Mutating a minibinder against a bacterial VRR-NUC domain-containing protein

A tyrosine on a strand of the target, a bacterial VRR-NUC domain-containing protein, offers its ring to a site built from helices, strands and loops. The binder is a helical protein of 71 residues. Every structure and binding effect described here is computed, not measured.

Target sequence: MNRETVLQNKIIVALCERGCYAVNHTVGDFFTKYGGRVSVGMPGDADIWGHRPDGMAFYLEVKMPGKEPRRDQYQFLEAMRNTGAIAGWCTTIPEALNIVFGGNE

Starting binder: MSEELREQIDDTKIFLKIAKLRVKNSGAISEQVRGDRRKKAMMDFKQPPDKELIKELEAALAKLEAEAAAQ

A model of the two together, with the target as the first chain:
Amino acid sequence: MNRETVLQNKIIVALCERGCYAVNHTVGDFFTKYGGRVSVGMPGDADIWGHRPDGMAFYLEVKMPGKEPRRDQYQFLEAMRNTGAIAGWCTTIPEALNIVFGGNE
Amino acid sequence: MSEELREQIDDTKIFLKIAKLRVKNSGAISEQVRGDRRKKAMMDFKQPPDKELIKELEAALAKLEAEAAAQ
């Protein structure tokens, strides 16, 4: 796996350890016995999507340190926030946890 | 063992951990999101079931570890 995908999977582990259900768009082709992968969602979707134990949806864009989301990725995140979901971008596990859990609750 | 084989083993372990955690969490959370059409569509998009994925990942890990031991 490349470094960004490793970070995505570590964030998913941390979220799931706290009771979330979370997936990314990639599982890898070595699961091909079932053709099994977590497939790409809607175009322009965040890297990670899921929900907290209370049912609140979240969307996270993951970037390597020093990189920022593109304009269309920012627009997607804002659109999801406007529907009432949690949405943000992060470069570290603590940032991801703060976005998902660090708001109201 | 080669660096590529080690990486494949480490990656498989991460996917196995994720699948096991999702199985642990999925029952209660699935009930909470059942009425949300967007969340339901995204849940239906996921295949195969995590329990089946665990069995395949365990088999893949065993094969990779056997290959590493044979090196």
């Amino acid at each position: 796996m490349n470094r960004e995908t490793v970070l995505q999977n570590k964030i998913i582990v941390a979220l799931c350890e706290r009771g979330c259900y979370a997936v990314n768009h990639t599982v890898g082709d070595f699961f091909t016995k079932y053709g099994g992968r977590v497939s790409v969602g809607m175009p322009g979707d965040a890297d990670i999507w899921g929900h907290r134990p209370d049912g609140m949806a979240f969307y996270l864009e993951v970037k390597m340190p020093g990189k920022e989301p593109r304009r269309d990725q920012y627009q997607f995140l804002e659109a999801m926030r406007n529907t009432g979901a949690i949405a943000g971008w992060c470069t570290t596990i603590p940032e991801a946890l703060n976005i998902v859990f660090g708001g109201n609750e | 063992m080669s660096e590529e084989l080690r990486e494949q083993i480490d990656d498989t372990k991460i996917f196995l951990k994720i699948a096991k955690l999702r199985v642990k969490n999925s029952g209660a959370i699935s009930e909470q999101v059942r009425g949300d059409r967007r969340k339901k569509a995204m849940m239906d998009f996921k295949q195969p079931p995590d329990k089946e994925l665990i069995k395949e990942l365990e088999a893949a890990l065993a094969k990779l570890e056997a290959e590493a031991a044979a090196q």

Mutations are always in the binder, and target residues are labelled as such.

Trial 1. F15I/R22E/E56R changes F15, which lies against target M1 and F30, and R22, which meets target Y21 and V23 and hydrogen-bonds to the target A22 backbone. E56 has no lasting contact. The variant is predicted to bind more weakly than the start. It cannot be placed reliably; losing the ring or arginine's hydrogen bond could be responsible.

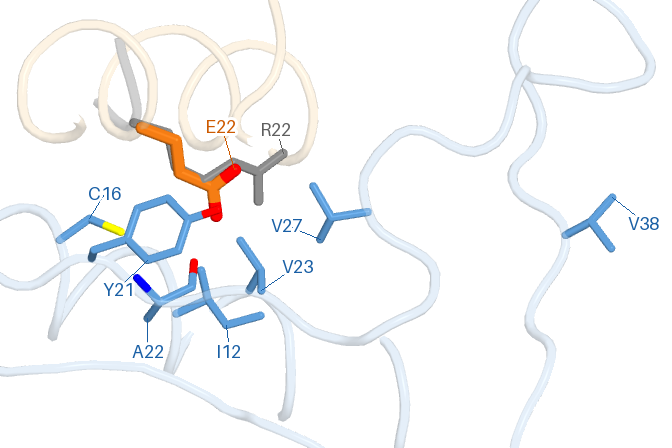
R22E near target Y21, A22 and V23, with the old side chain gray, the new one orange and target residues blue. Dashes in these pictures mark polar contacts in a single prediction; the text counts only contacts that most of the models share.

Trial 2. F45Q/L57V alters helix 2, where F45 has no stable partner and L57 touches target F31. Predicted binding is about unchanged, and the start remains the running best. The pose is uncertain, so whether the shorter valine reaches the target is unknown.

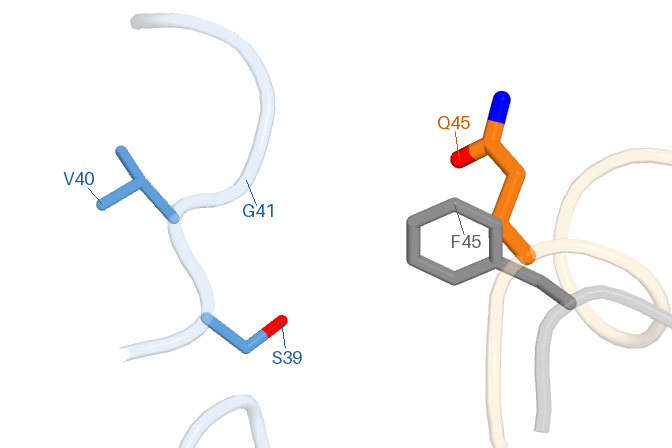
F45Q with target S39, V40 and G41.

Trial 3. N25L replaces a helix 1 asparagine that hydrogen-bonds to the backbone of target C16 and C20 and rests on target G19. The modelled interaction gets weaker. No dependable pose emerges, but leucine's side chain cannot form those hydrogen bonds, a likely cause.

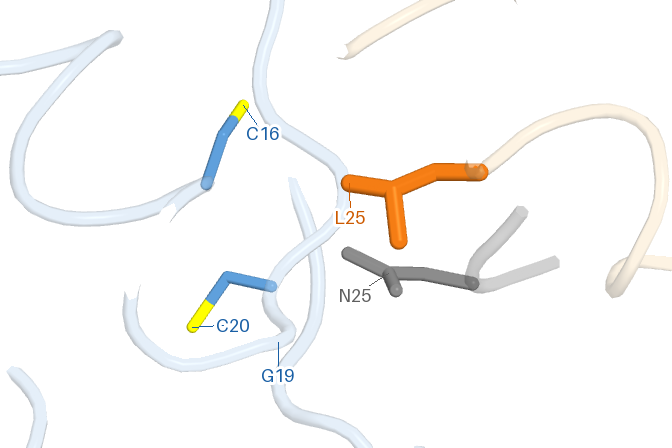
N25L beside target C16, G19 and C20.

Trial 4. I29L moves the branch point of a helix 1 side chain lying against target C20, Y21 and H51. The predicted effect is neutral, and I29 stays. Leucine's contacts are unresolved, though its similar size and hydrophobicity may let it substitute.

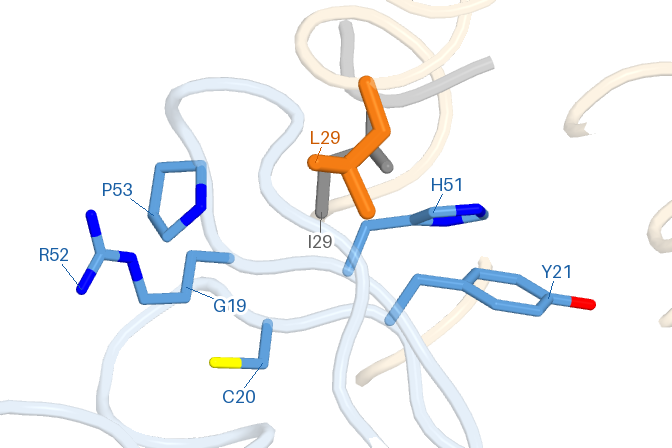
I29L among target C20, Y21 and H51.

Trial 5. N25H/I29M changes both the asparagine bonded to the target backbone and the isoleucine beside target H51. By the model, this variant is less likely to bind. Its placement is unclear, but together with N25L it suggests that position 25 needs asparagine's small amide.

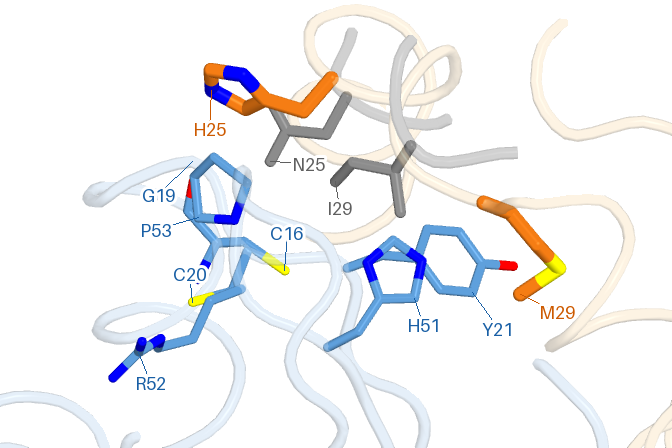
N25H and I29M with target C16, C20, Y21 and H51.

Trial 6. F15H/D50E/E56I replaces the ring on target M1 and F30, an aspartate grazing target Y21, and the unengaged E56. The predicted effect is negative. A polar histidine may suit that hydrophobic patch poorly, but there is no trustworthy pose to check.

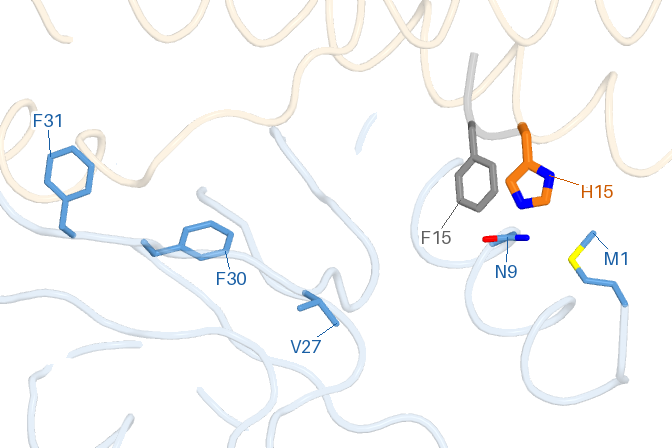
F15H near target M1, F30 and F31.

Trial 7. E7Q/I18L/R38K involves E7, hydrogen-bonded to the target M1 backbone, I18, nestled against target N9, I12 and V13, and R38, which skims target Y59. Predicted binding weakens. With no settled pose, the loss cannot be traced to one mutation.

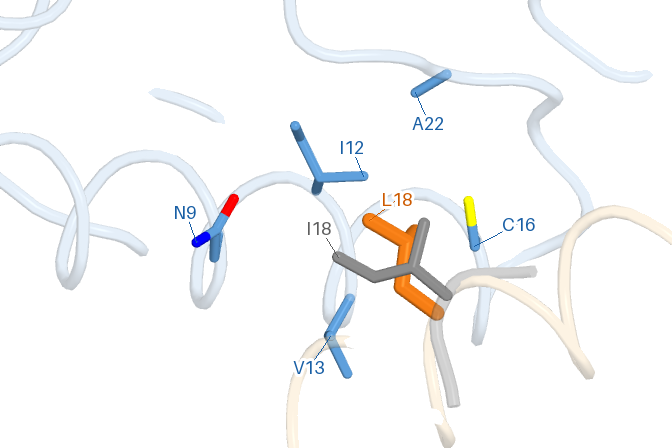
I18L facing target N9, I12 and V13.

Trial 8. F15L/E56R puts leucine in place of the ring on target M1 and F30 and reverses the charge of the free E56. Modelled binding stays level with the start, and neither mutation is kept. The binder shifts, L15 only brushes target N9, and R56 finds no partner. The ring appears dispensable in this background.

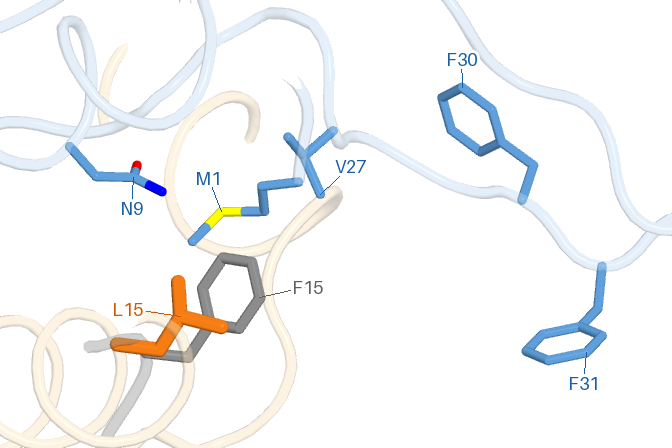
F15L with target M1, N9 and F30.

Trial 9. I18L/D50E/E56D makes conservative changes to I18, on target N9, I12 and V13, and to two acids with little or no target contact. The variant is predicted to bind more weakly, and its pose is unresolved. Both variants containing I18L lose ground, hinting that isoleucine's shape fits this target helix.

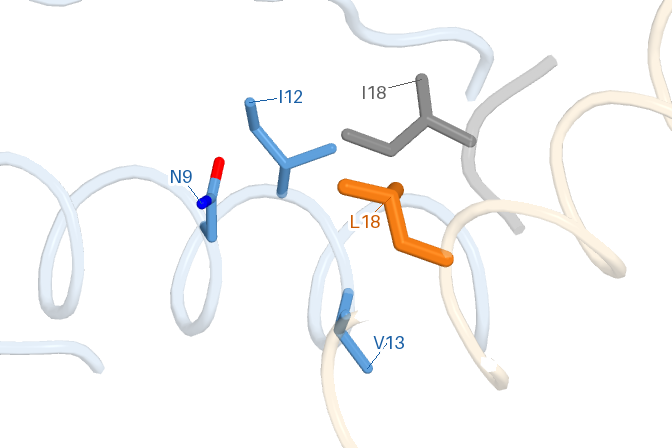
I18L alongside target N9, I12 and V13.

Trial 10. I14L/Q32R/D36N changes I14, which grazes target M1 and N9, and Q32, which bonds to the target P53 backbone and touches target D54. Loop residue D36 has no regular contact. The prediction hardly moves, so the start remains the running best. No reliable contacts are available to explain this.

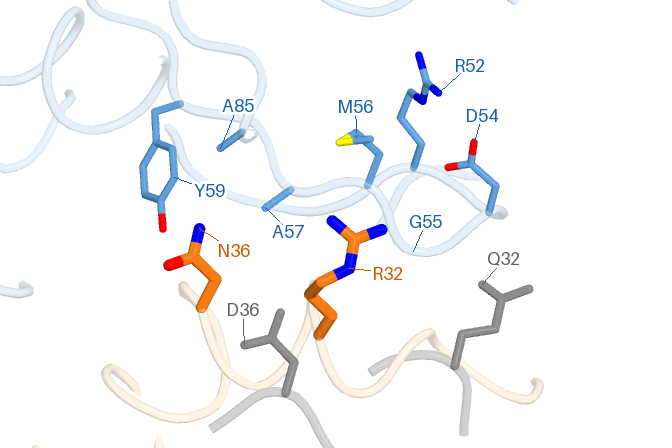
Q32R and D36N near target R52, D54 and G55, with the variant laid onto the earlier design's pose.

Trial 11. K17Y replaces a helix 1 lysine that lies on target V13 and forms a salt bridge with target E17. The variant is predicted to bind far more tightly and becomes the running best. Y17 both hydrogen-bonds to target E17 and rests against it, so a rigid ring with a hydroxyl may seat the helix better than a flexible charge. The pose shifts: binder F15, I29 and M43 gain target T26, R52 and H51, respectively, while binder I18 loses target N9 and binder R22 loses target V23.

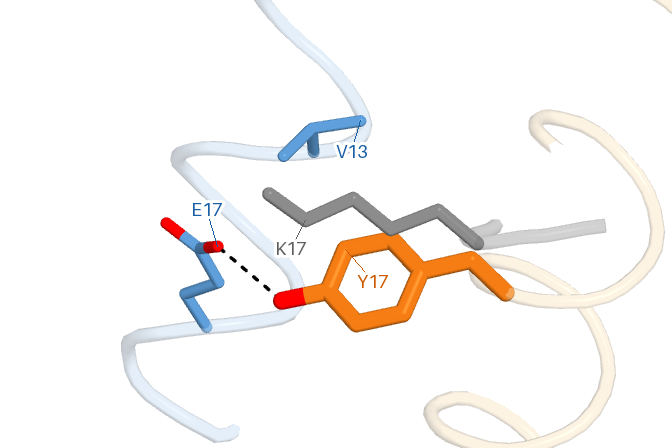
K17Y beside target V13 and E17.

Trial 12. Q32H/K63R, made on the K17Y design, changes Q32, now only skimming target P53 and D54, and the unengaged K63. The modelled interaction gets much weaker. Neither new side chain holds a contact, and the binder moves, taking I29 off target H51 and R52 and F15 off target T26. These losses may outweigh new contacts with target V23 and F31.

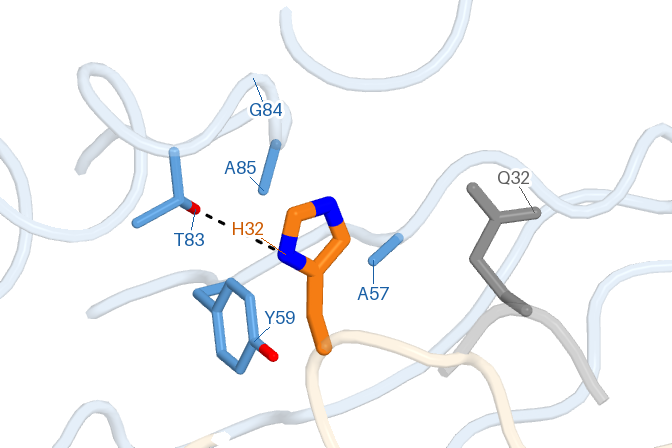
Q32H near target A57, Y59 and A85, with the old binder laid onto the new pose.

Trial 13. Q8E/F15L/R22I alters Q8, at the edge of target K33 and Y34, F15, on target T26 and F30, and R22, on target Y21 and the A22 backbone. The predicted effect is strongly negative, and no clear pose forms. Isoleucine cannot supply arginine's side-chain hydrogen bonding, though the other mutations may contribute.

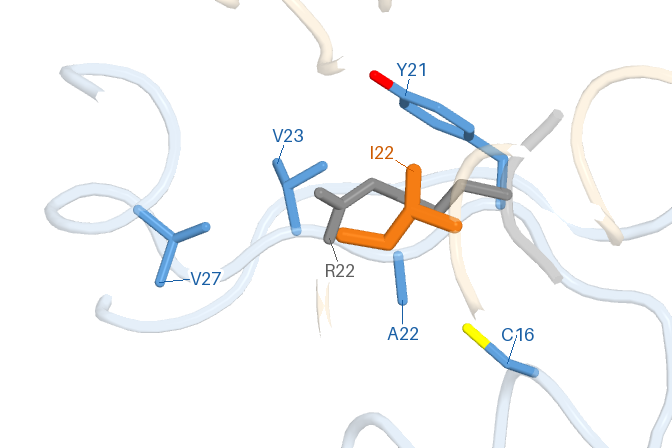
R22I with target Y21, A22 and V23.

Trial 14. R22M/M42S/P49E replaces the same arginine, plus M42 and P49, which lightly touch target H51 and F31, respectively. The model makes this variant less likely to bind than the K17Y design. In a shifted pose, M22 lies on target Y21 and V23 without the backbone bond, S42 grazes target H51, and E49 is free. The missing bond may matter, as may lost packing, including that of binder F15 on target T26.

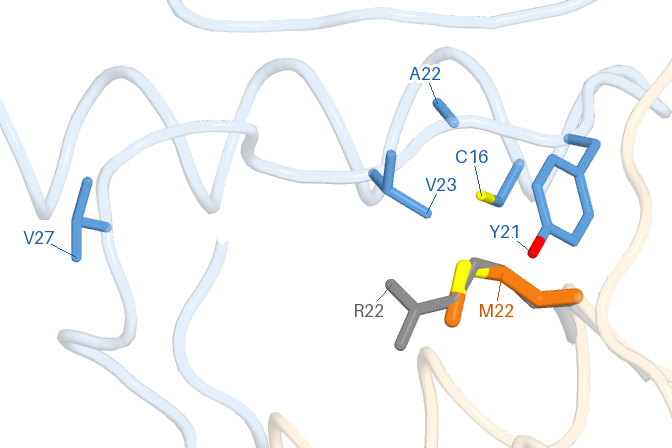
R22M next to target Y21, A22 and V23.

Trial 15. P49E/A60L changes two helix 2 residues: P49, marginally in contact with target F31, and A60, against target Y34. The modelled interaction gets stronger, and both mutations join the running best. E49 has no steady partner, while L60 spans target F30 and Y34, plausibly covering more aromatic surface. Binder D11, F15 and M42 gain contacts, although R22 loses its backbone bond. Neither mutation is tested alone.

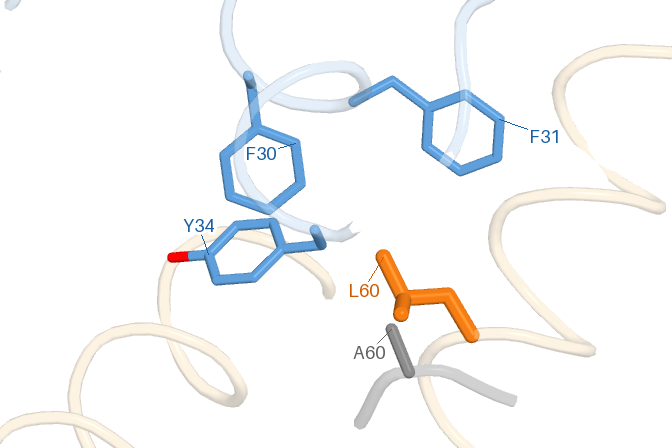
A60L by target F30, F31 and Y34.

Trial 16. E56K reverses the charge of a helix 2 residue that now leans on target F31. Predicted affinity is essentially the same, so E56 stays. Lysine keeps the contact, suggesting that the ring meets the side chain's carbon stem and is indifferent to its charge.

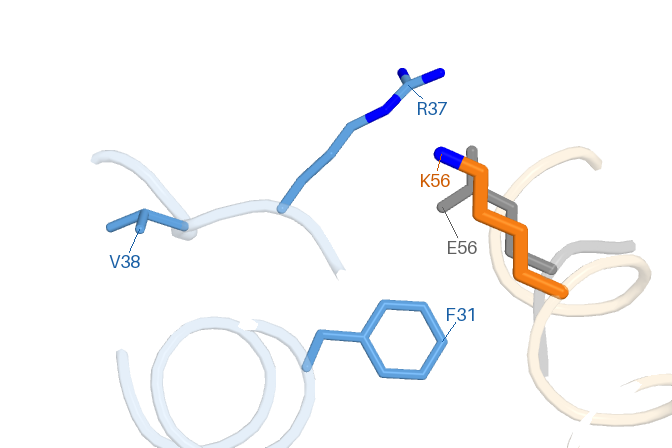
E56K with target F31, R37 and V38.

Trial 17. L5I/I14L/P48A changes three residues that lack persistent target contacts in the running best. The predicted effect is positive, and all three are carried forward. Only L14 reaches the target, at N9. Binder R22 regains its bond to target A22 and M42 meets target H51, while binder S26, I29 and D50 lose target Y21. Better seating of helix 1 is plausible, but the individual contributions are unknown.

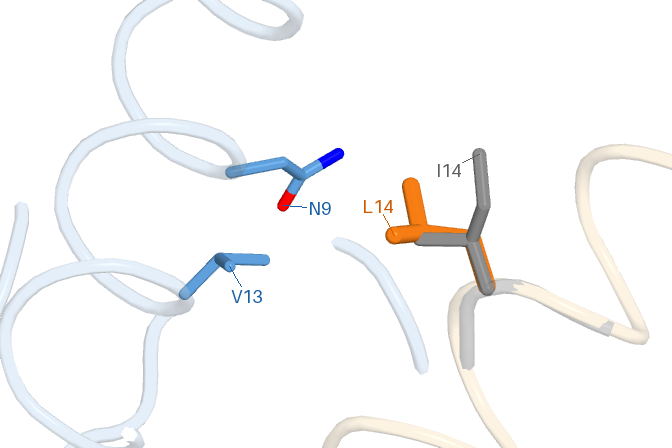
I14L near target N9 and V13.

Trial 18. Q32H/M42T replaces Q32, against target D54, and M42, against target H51. Predicted binding is about equal, and the running best stands. H32 keeps target D54, T42 has no stable contact, and binder K39 stops leaning on target G55. The lost contacts therefore seem to be minor ones.

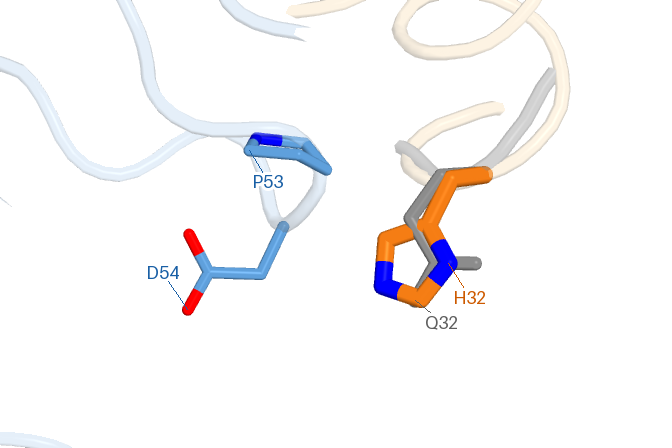
Q32H beside target P53 and D54.

The overall best design comes from trial 17 and carries L5I/I14L/K17Y/P48A/P49E/A60L. It is predicted to bind far more tightly than the start, with a confidently modelled interface.

Final binder: MSEEIREQIDDTKLFLYIAKLRVKNSGAISEQVRGDRRKKAMMDFKQAEDKELIKELEALLAKLEAEAAAQ

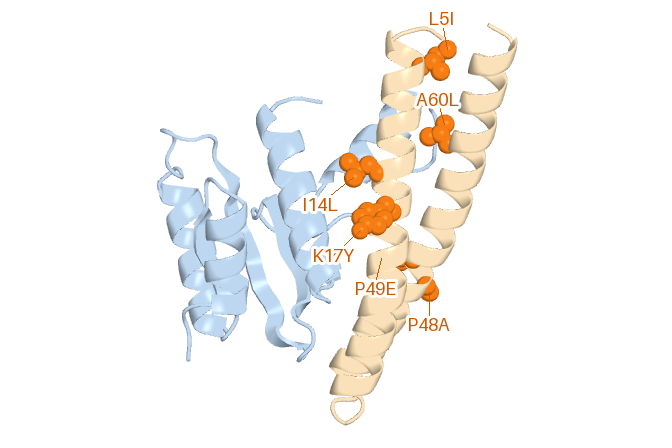
The final complex, with the target pale blue, the binder pale orange and side chains that differ from the start as orange spheres.

Against this target, the predictions favor a first helix that combines close packing with well-placed hydrogen bonds. The clearest evidence, from single mutations, supports tyrosine at binder position 17, against target E17, and asparagine at 25, bonded to the backbone of target C16 and C20. Combined mutations more tentatively support isoleucine at 18, on target I12 and V13, and arginine at 22, whose long stem meets target Y21 and V23 while it bonds to the target A22 backbone. A branched hydrophobic residue suits position 29, near target H51.

The predictions also favor hydrophobic cover for the target helix bearing V27, F30 and F31, supplied by binder F15, L53, L57 and L60. Leucines at 14 and 60 each belong to a favorable set of mutations, and position 56 accepts either glutamate or lysine. The changes to avoid, by the model, are replacing N25 and, less certainly, replacing R22, putting leucine at 18, or putting isoleucine or histidine at 15.